# Designing a nanobody against a purine hydroxylase subunit

The target is the apoprotein of the bacterial purine hydroxylase delta subunit.

Target sequence: MNTSLNTFRLEMKVNGQLVSLDIPPTLRLIDVLRDELRLTGTKEGCGEGECGACSVLLDGKLVNSCLILAPQAHGKEVITIEGLAAQGELHILQKSFAEAGAIQCGFCTPGMILAAKALLDSNPCPTREEIALAISGNLCRCTGYVKIIEAIELAARRLREEKVQEAC

Starting nanobody, numbered sequentially along the chain: QVQLVESGGGLVQVGGSLRLSCVVSGSIPSNYIMGWYRQAPGKRREMVADINIFGIARYAGSVKGRFTISRDNAKKTSYLQMNNVKPEDTGVYYCRLENRSDYWGQGTQVTVSS

Structure prediction before any mutation:
Amino acid sequence: MNTSLNTFRLEMKVNGQLVSLDIPPTLRLIDVLRDELRLTGTKEGCGEGECGACSVLLDGKLVNSCLILAPQAHGKEVITIEGLAAQGELHILQKSFAEAGAIQCGFCTPGMILAAKALLDSNPCPTREEIALAISGNLCRCTGYVKIIEAIELAARRLREEKVQEAC
Amino acid sequence: QVQLVESGGGLVQVGGSLRLSCVVSGSIPSNYIMGWYRQAPGKRREMVADINIFGIARYAGSVKGRFTISRDNAKKTSYLQMNNVKPEDTGVYYCRLENRSDYWGQGTQVTVSS
Repeated sequence: MNTSLNTFRLEMKVNGQLVSLDIPPTLRLIDVLRDELRLTGTKEGCGEGECGACSVLLDGKLVNSCLILAPQAHGKEVITIEGLAAQGELHILQKSFAEAGAIQCGFCTPGMILAAKALLDSNPCPTREEIALAISGNLCRCTGYVKIIEAIELAARRLREEKVQEAC
Repeated sequence: QVQLVESGGGLVQVGGSLRLSCVVSGSIPSNYIMGWYRQAPGKRREMVADINIFGIARYAGSVKGRFTISRDNAKKTSYLQMNNVKPEDTGVYYCRLENRSDYWGQGTQVTVSS
């Protein structure tokens, strides 16, 4: 630990890019992502971990970035919604949300998509109940959850087809 | 020491195009924002565009849709592509590098003529 009580050297990988910055050790991960790195796709709703709008992937696990102090991400990899696009092309989850009509105001969408990604990375054939459970920490006041669940089911099917896997 | 060198300025006709470049030299941290600002005679320096290390850009409303900022992290270079230029785009264009400190280039003149 540095002897300076006012700064911490945070080193992490964010959306595939190695970053190094000096920050107050009391900054939350969301503050670093939004304010220091200008990755504003991560939203803050409640600030208390109840709504899930601040969801990101930390070493592949879904976390509430508003509840994590930035030094806890040191040496780890963070994926935000901006990091899902590849070579200018949207991730299948992003496309499927748009096609299923699961996006209205867009505020809850980044967290929902990342929750879905965490689910589908470990369970390529989720049941509707498993989908509902995976997004249970993400509140959306603009949509009914039916369309979000349908979007995730569509994305799961498309991802299995890309891998030339048999149906569930 | 960090140094910023702008290039590509000059005279351009209304409706034409011009591309500005800014090369950064010296030791810099891995997290920095590259920006372009401009100053017309008798006016305050104003933001034109900036871009973070992830390639995510912001634009002033007066240039949105006409100008494009980009960066090449390997070359430590930022570019401002100015299309469909207008007389109000005339001014000195400054490159800015922002991290914990602000660094500015010496500026390059852009003059839009009718």

Every structure and every change in binding described here comes from computation, not experiment.

## The binder's CDR3 and CDR2 loops

Arg100, in the binder's CDR3, rests against the target's Asp22. Is the Arg100Gln mutant worth synthesizing for tighter binding?

Prediction: No, it probably binds worse than the starting design, which remains the current lead. The mutant has no reliable docked position. In this setting, a positive charge near the acidic Asp22 may help hold the loop in place.

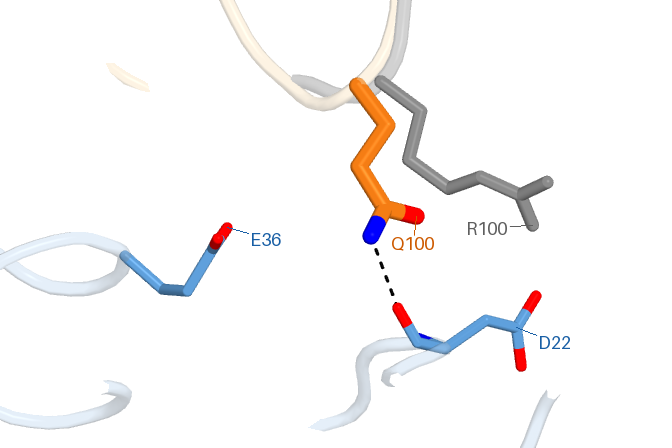
Arg100Gln beside target Asp22 and Glu36, with the old side chain gray, the new one orange and target residues blue. These views use one predicted model apiece and draw its polar contacts as dashes; a bond that most other predictions lack is treated as absent in the text.

The binder's Phe54, in CDR2, lies against target Val14, Asn15, Gln17, Val19, Leu37 and Leu39. Is Phe54Trp better, worse or the same as the current lead?

Prediction: Better, and it becomes the current lead. Tryptophan keeps all those neighbours and adds a hydrogen bond to the Val14 backbone. Its larger ring probably covers this mostly hydrophobic patch more fully, while offering an NH donor that phenylalanine lacks.

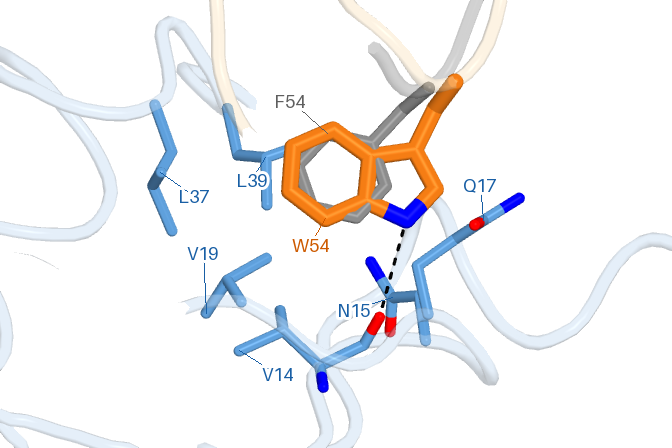
Phe54Trp among target Val14, Asn15, Gln17, Val19, Leu37 and Leu39.

Does Trp54Ile, which replaces that ring and its hydrogen bond to target Val14, do anything to binding?

Prediction: Yes, it weakens it greatly, so Trp54 stays. No convincing complex emerges. Isoleucine is hydrophobic too, but this patch seems to need the broad, flat face of an aromatic ring.

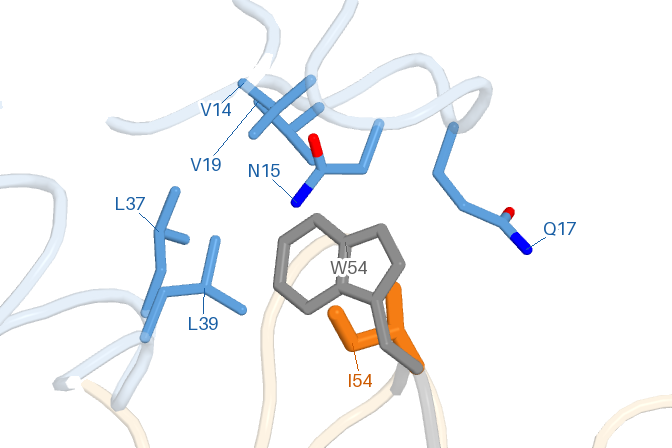
Trp54Ile laid onto the earlier pose, with target Val14, Asn15, Gln17, Val19, Leu37 and Leu39.

## CDR1, CDR3 and the target's strands

The binder's Ser30, in CDR1, hydrogen-bonds to the backbone of target Ser20, and its Asp50, in CDR2, forms a salt bridge with target Arg38. How would you characterise the outcome of Ser30Tyr+Asp50Ser?

Prediction: Improved binding, and both mutations carry forward. Tyr30 lies along target Ser20 and Leu21 and hydrogen-bonds to the backbone and side chain of Asp22, while Ser50 holds Arg38 with a hydrogen bond. The binder's Tyr32 also settles onto Val19 and Leu21 and bonds to the Ser20 backbone. Wider coverage of this strand may outweigh the lost salt bridge, though neither mutation is tested alone.

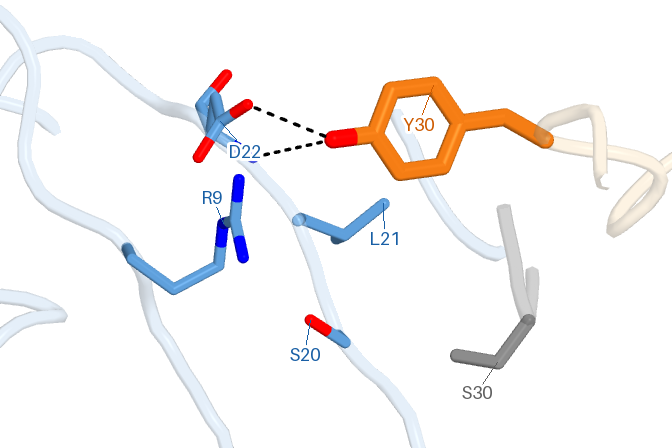
Ser30Tyr, with the old binder laid onto the new pose, near target Arg9, Ser20, Leu21 and Asp22.

The binder's Asp102, in CDR3, makes no lasting contact with the target. Is Asp102Ser worth making for tighter binding?

Prediction: No, it probably binds far worse, and Asp102 is kept. The mutant cannot be placed on the target with confidence. Contacts do not explain this; perhaps the aspartate supports the shape of CDR3.

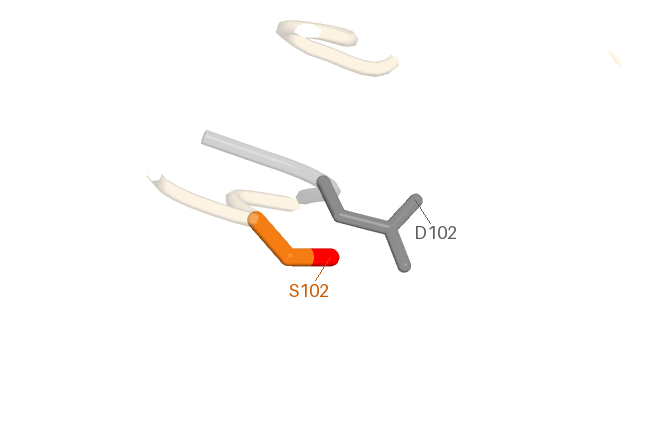
Asp102Ser, with no target residue close enough to draw.

In the current lead, Tyr30 engages target Ser20, Leu21 and Asp22, while Arg100 now touches Ile23 and forms a salt bridge with Glu36. Does Tyr30Lys+Arg100His bind better, worse or the same?

Prediction: Worse, so neither mutation is kept. Lys30 finds no steady partner, and His100 makes only a hydrogen bond to Glu36. The binder's Tyr32 lets go of the strand, although its Asn31 moves against target Val19 and Leu21. The loss of aromatic packing, of the salt bridge, or of both may be responsible.

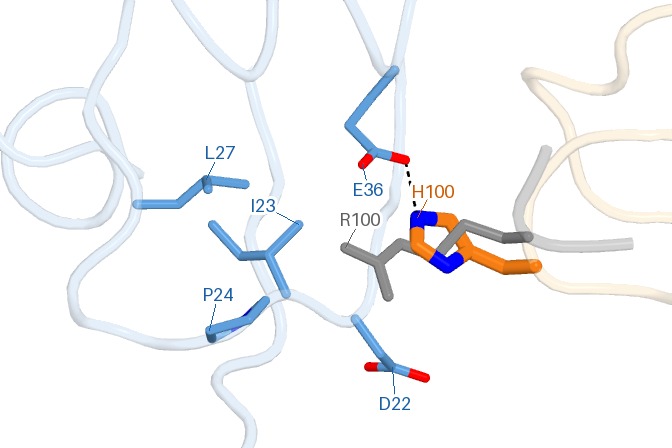
Arg100His near target Asp22, Ile23, Pro24, Leu27 and Glu36.

The binder's Ile56, in CDR2, touches target Glu82. In CDR3, Asn99 hydrogen-bonds to the target's Asp35 backbone, and Arg100 meets Ile23 and Glu36. Does Ile56Gln+Asn99Arg+Arg100Gln do anything to binding?

Prediction: Yes, it strengthens it, making this mutant the current lead. Gln56 still touches Glu82. Arg99 keeps the Asp35 bond and takes over the salt bridge to Glu36, despite sitting near the target's positive Arg38. Gln100 rests on Leu21 and hydrogen-bonds to Glu36 and the Asp22 backbone. The binder's Tyr30 leaves Leu21 and gains a hydrogen bond to target Arg9.

Arg100Gln was unfavorable alone in the starting design. It may be acceptable here because Arg99 supplies the positive charge, but the individual contributions cannot be separated.

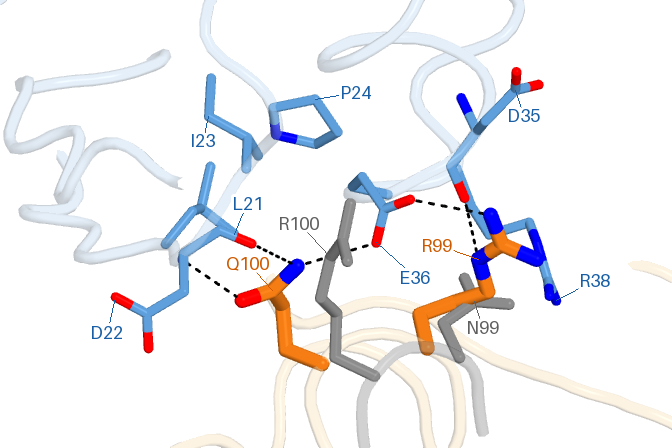
Arg100Gln and Asn99Arg with target Leu21, Asp22, Ile23, Pro24, Asp35, Glu36 and Arg38.

The binder's Tyr32, in CDR1, covers target Val19, Leu21 and Leu37 and bonds to the Ser20 backbone, while Gln100 links Leu21, Asp22 and Glu36. What is the outcome of Tyr32Pro+Gln100Ser?

Prediction: Severely impaired binding, and the current lead stands. Pro32 has no stable contact, and Ser100 only grazes glutamine's former partners. Binder Tyr30 also loses target Arg9, and Gln56 loses Glu82. Both replacements probably lack the necessary reach, and proline may distort CDR1.

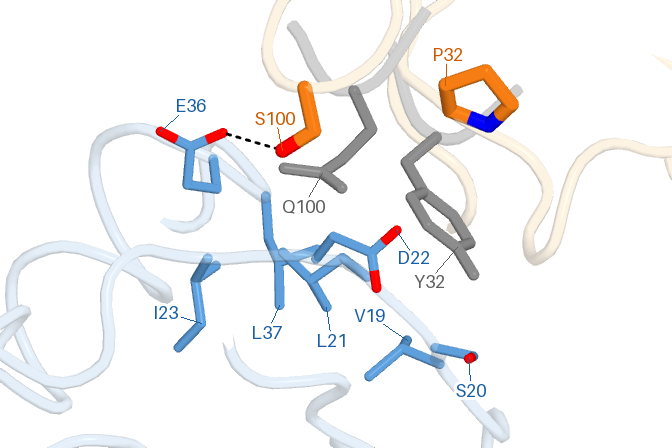
Tyr32Pro and Gln100Ser with target Val19, Ser20, Leu21, Asp22, Ile23, Glu36 and Leu37.

## Around the target's Glu36, Leu37 and Arg38

The binder's Ile33, in CDR1, presses against target Leu37 and Arg38. If the goal is tighter binding, is Ile33Asn worth synthesizing?

Prediction: No, it probably binds much worse, so Ile33 remains. The modelling gives no dependable binding arrangement. Polar asparagine is likely a poor substitute for a compact hydrocarbon side chain nestled against leucine.

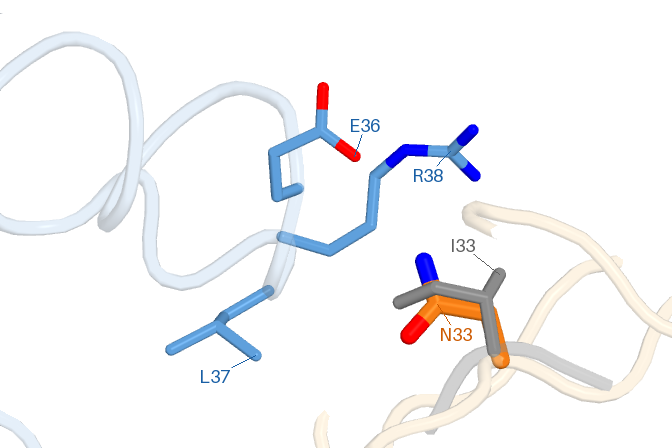
Ile33Asn laid onto the earlier pose, beside target Glu36, Leu37 and Arg38.

The binder's Arg99 holds target Glu36 and the Asp35 backbone, and Gln100 contacts Leu21, Asp22 and Glu36. Is Arg99Asn+Gln100His better, worse or the same as the current lead?

Prediction: Far worse, and both mutations are dropped. Neither new residue stays in contact with the target, and binder Tyr30 loses its bond to Arg9. Asn99 served in earlier leads, but with Arg100 beside it. Having arginine at neither position may leave Glu36 without a good partner.

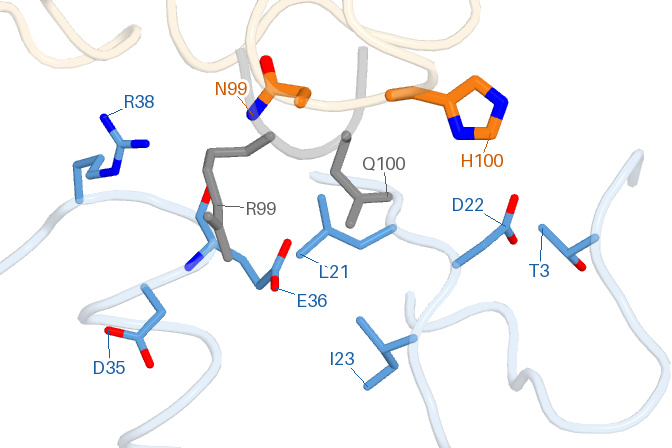
Gln100His and Arg99Asn with target Thr3, Leu21, Asp22, Ile23, Asp35, Glu36 and Arg38.

The binder's Tyr32 sits on target Val19, Leu21 and Leu37 and bonds to Ser20. Its Asn52, in CDR2, hydrogen-bonds to the backbone of Leu37 and Arg38. Does Tyr32Asp+Asn52Pro affect binding at all?

Prediction: Yes, it weakens it sharply, leaving the current lead unchanged. The complex is too uncertain to read contacts from. Aspartate would put a charge on a hydrophobic surface, and proline cannot donate hydrogen bonds; either could be enough.

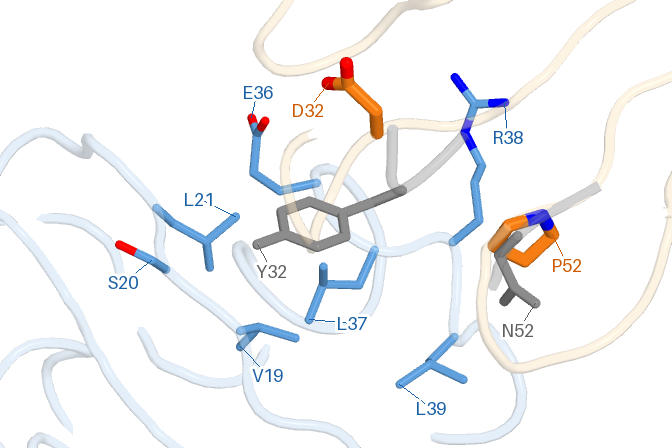
Tyr32Asp and Asn52Pro laid onto the earlier pose, with target Val19, Ser20, Leu21, Glu36, Leu37, Arg38 and Leu39.

The binder's Gln56 leans on Glu82, in a target helix. How would you describe binding after Gln56Ala?

Prediction: Strongly impaired, so Gln56 is retained. No trustworthy pose is found. Isoleucine and glutamine both reach Glu82, so alanine may simply be too small, although that modest contact hardly explains so large an effect.

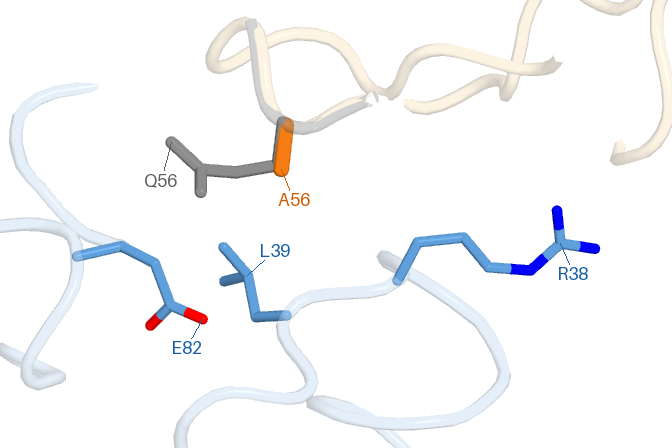
Gln56Ala laid onto the earlier pose, near target Arg38, Leu39 and Glu82.

The binder's Arg99 pairs with target Glu36 and bonds to the Asp35 backbone, but also lies near the like charge of Arg38. Is Arg99Gly worth making?

Prediction: No, it probably binds far worse, and Arg99 stays. Gly99 makes no persistent contact, and the binder's Arg58 no longer rests on target Arg38. The salt bridge seems to be worth more than any repulsion it brings, and glycine may also loosen the loop.

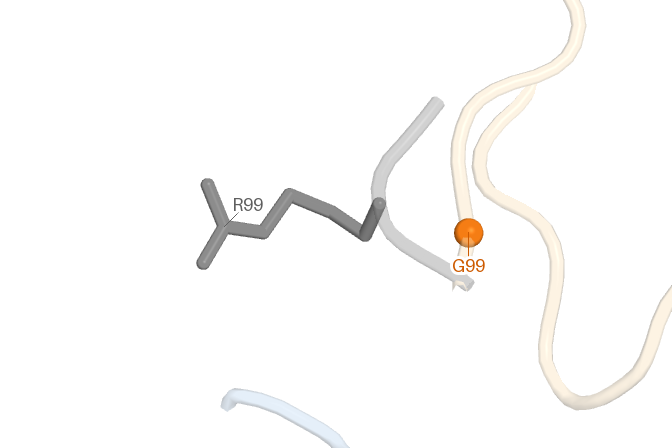
Arg99Gly, with the old binder laid onto the new pose and no target residue close enough to draw.

## CDR2 and its neighbouring loops

The binder's Ser50 hydrogen-bonds to target Arg38, Trp54 covers the hydrophobic patch and bonds to the Val14 and Asn15 backbone, and Arg99 holds Asp35 and Glu36. Is Ser50Asp+Trp54Phe+Arg99Tyr better, worse or the same?

Prediction: Much worse, and none of it carries forward. The mutant lacks a credible docked structure. Phenylalanine gives up tryptophan's hydrogen bonding, and tyrosine cannot form a salt bridge with Glu36. Both losses plausibly contribute, while the part played by Asp50 is unclear.

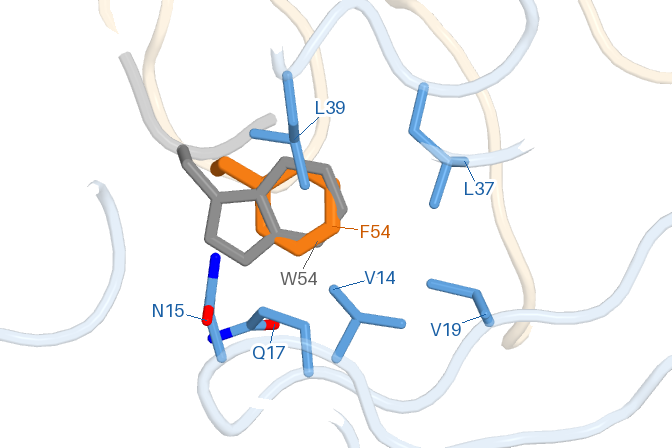
Trp54Phe among target Val14, Asn15, Gln17, Val19, Leu37 and Leu39.

The binder's Ile33 and Asn52 both meet target Leu37 and Arg38, and Gln100 contacts Leu21, Asp22 and Glu36. Does Ile33Phe+Asn52Leu+Gln100Glu change binding?

Prediction: Yes, it weakens it markedly, and the current lead holds. With no well-defined complex, the causes can only be guessed. Phenylalanine may crowd the site, leucine's side chain cannot hydrogen-bond, and glutamate would face the acidic Asp22 and Glu36.

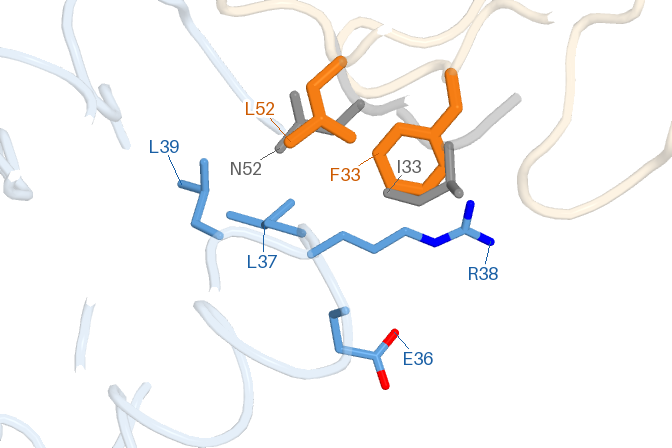
Ile33Phe and Asn52Leu beside target Glu36, Leu37, Arg38 and Leu39.

Asn52Asp alters only the binder amide that bonds to the backbone of target Leu37 and Arg38. What is the outcome for binding?

Prediction: Greatly impaired binding, so Asn52 stays. The mutant's placement is unreliable. Aspartate has nearly the same shape, but its charged side chain cannot donate a hydrogen bond. This suggests that asparagine's NH2 group is needed to engage backbone carbonyls.

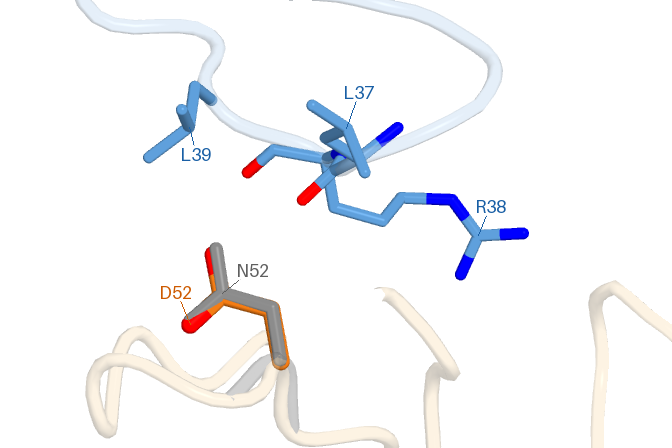
Asn52Asp laid onto the earlier pose, with target Leu37, Arg38 and Leu39.

The binder's Asn52 holds the backbone of target Leu37 and Arg38, and Arg99 holds Asp35 and Glu36. Is Asn52Arg+Arg99His worth synthesizing?

Prediction: No, it probably binds far worse, and neither mutation is adopted. No clear binding mode appears. Arginine can donate hydrogen bonds but is probably too long for position 52 and brings positive charge near Arg38. Histidine, shorter and mostly neutral, is unlikely to preserve the Glu36 salt bridge.

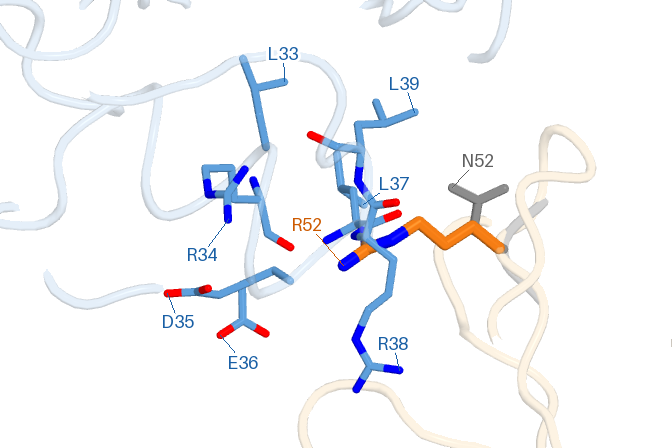
Asn52Arg laid onto the earlier pose, near target Leu33, Arg34, Asp35, Glu36, Leu37, Arg38 and Leu39.

## The interface as a whole

The best design is Ser30Tyr+Asp50Ser+Phe54Trp+Ile56Gln+Asn99Arg+Arg100Gln. It is predicted to bind far better than the starting nanobody, with moderate confidence in the modelled interface.

Final sequence: QVQLVESGGGLVQVGGSLRLSCVVSGSIPYNYIMGWYRQAPGKRREMVASINIWGQARYAGSVKGRFTISRDNAKKTSYLQMNNVKPEDTGVYYCRLERQSDYWGQGTQVTVSS

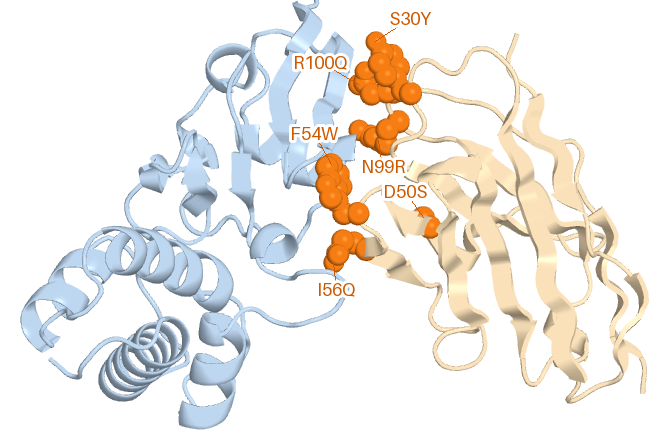
The final complex, with the target pale blue, the binder pale orange and side chains that differ from the start as orange spheres.

The predictions favor aromatic side chains on the target's strands: tryptophan at binder position 54 for the patch around Val14, Val19, Leu37 and Leu39, and tyrosines at 30 and 32 along Val19 to Asp22. Around target Leu37 and Arg38, they favor compact, hydrophobic Ile33 and the small, neutral donor Asn52, with binder Ser50 and Glu98 partnering the Arg38 side chain. The acidic Glu36 is best served by a CDR3 arginine, here Arg99 beside hydrogen-bonding Gln100. Position 56 appears to need enough length to reach target Glu82.

The predictions argue against a small aliphatic residue at 54, a polar one at 33, a charge at 52, alanine at 56, or leaving both 99 and 100 without arginine. They also favor keeping Asp102, even though it makes no steady contact with the target.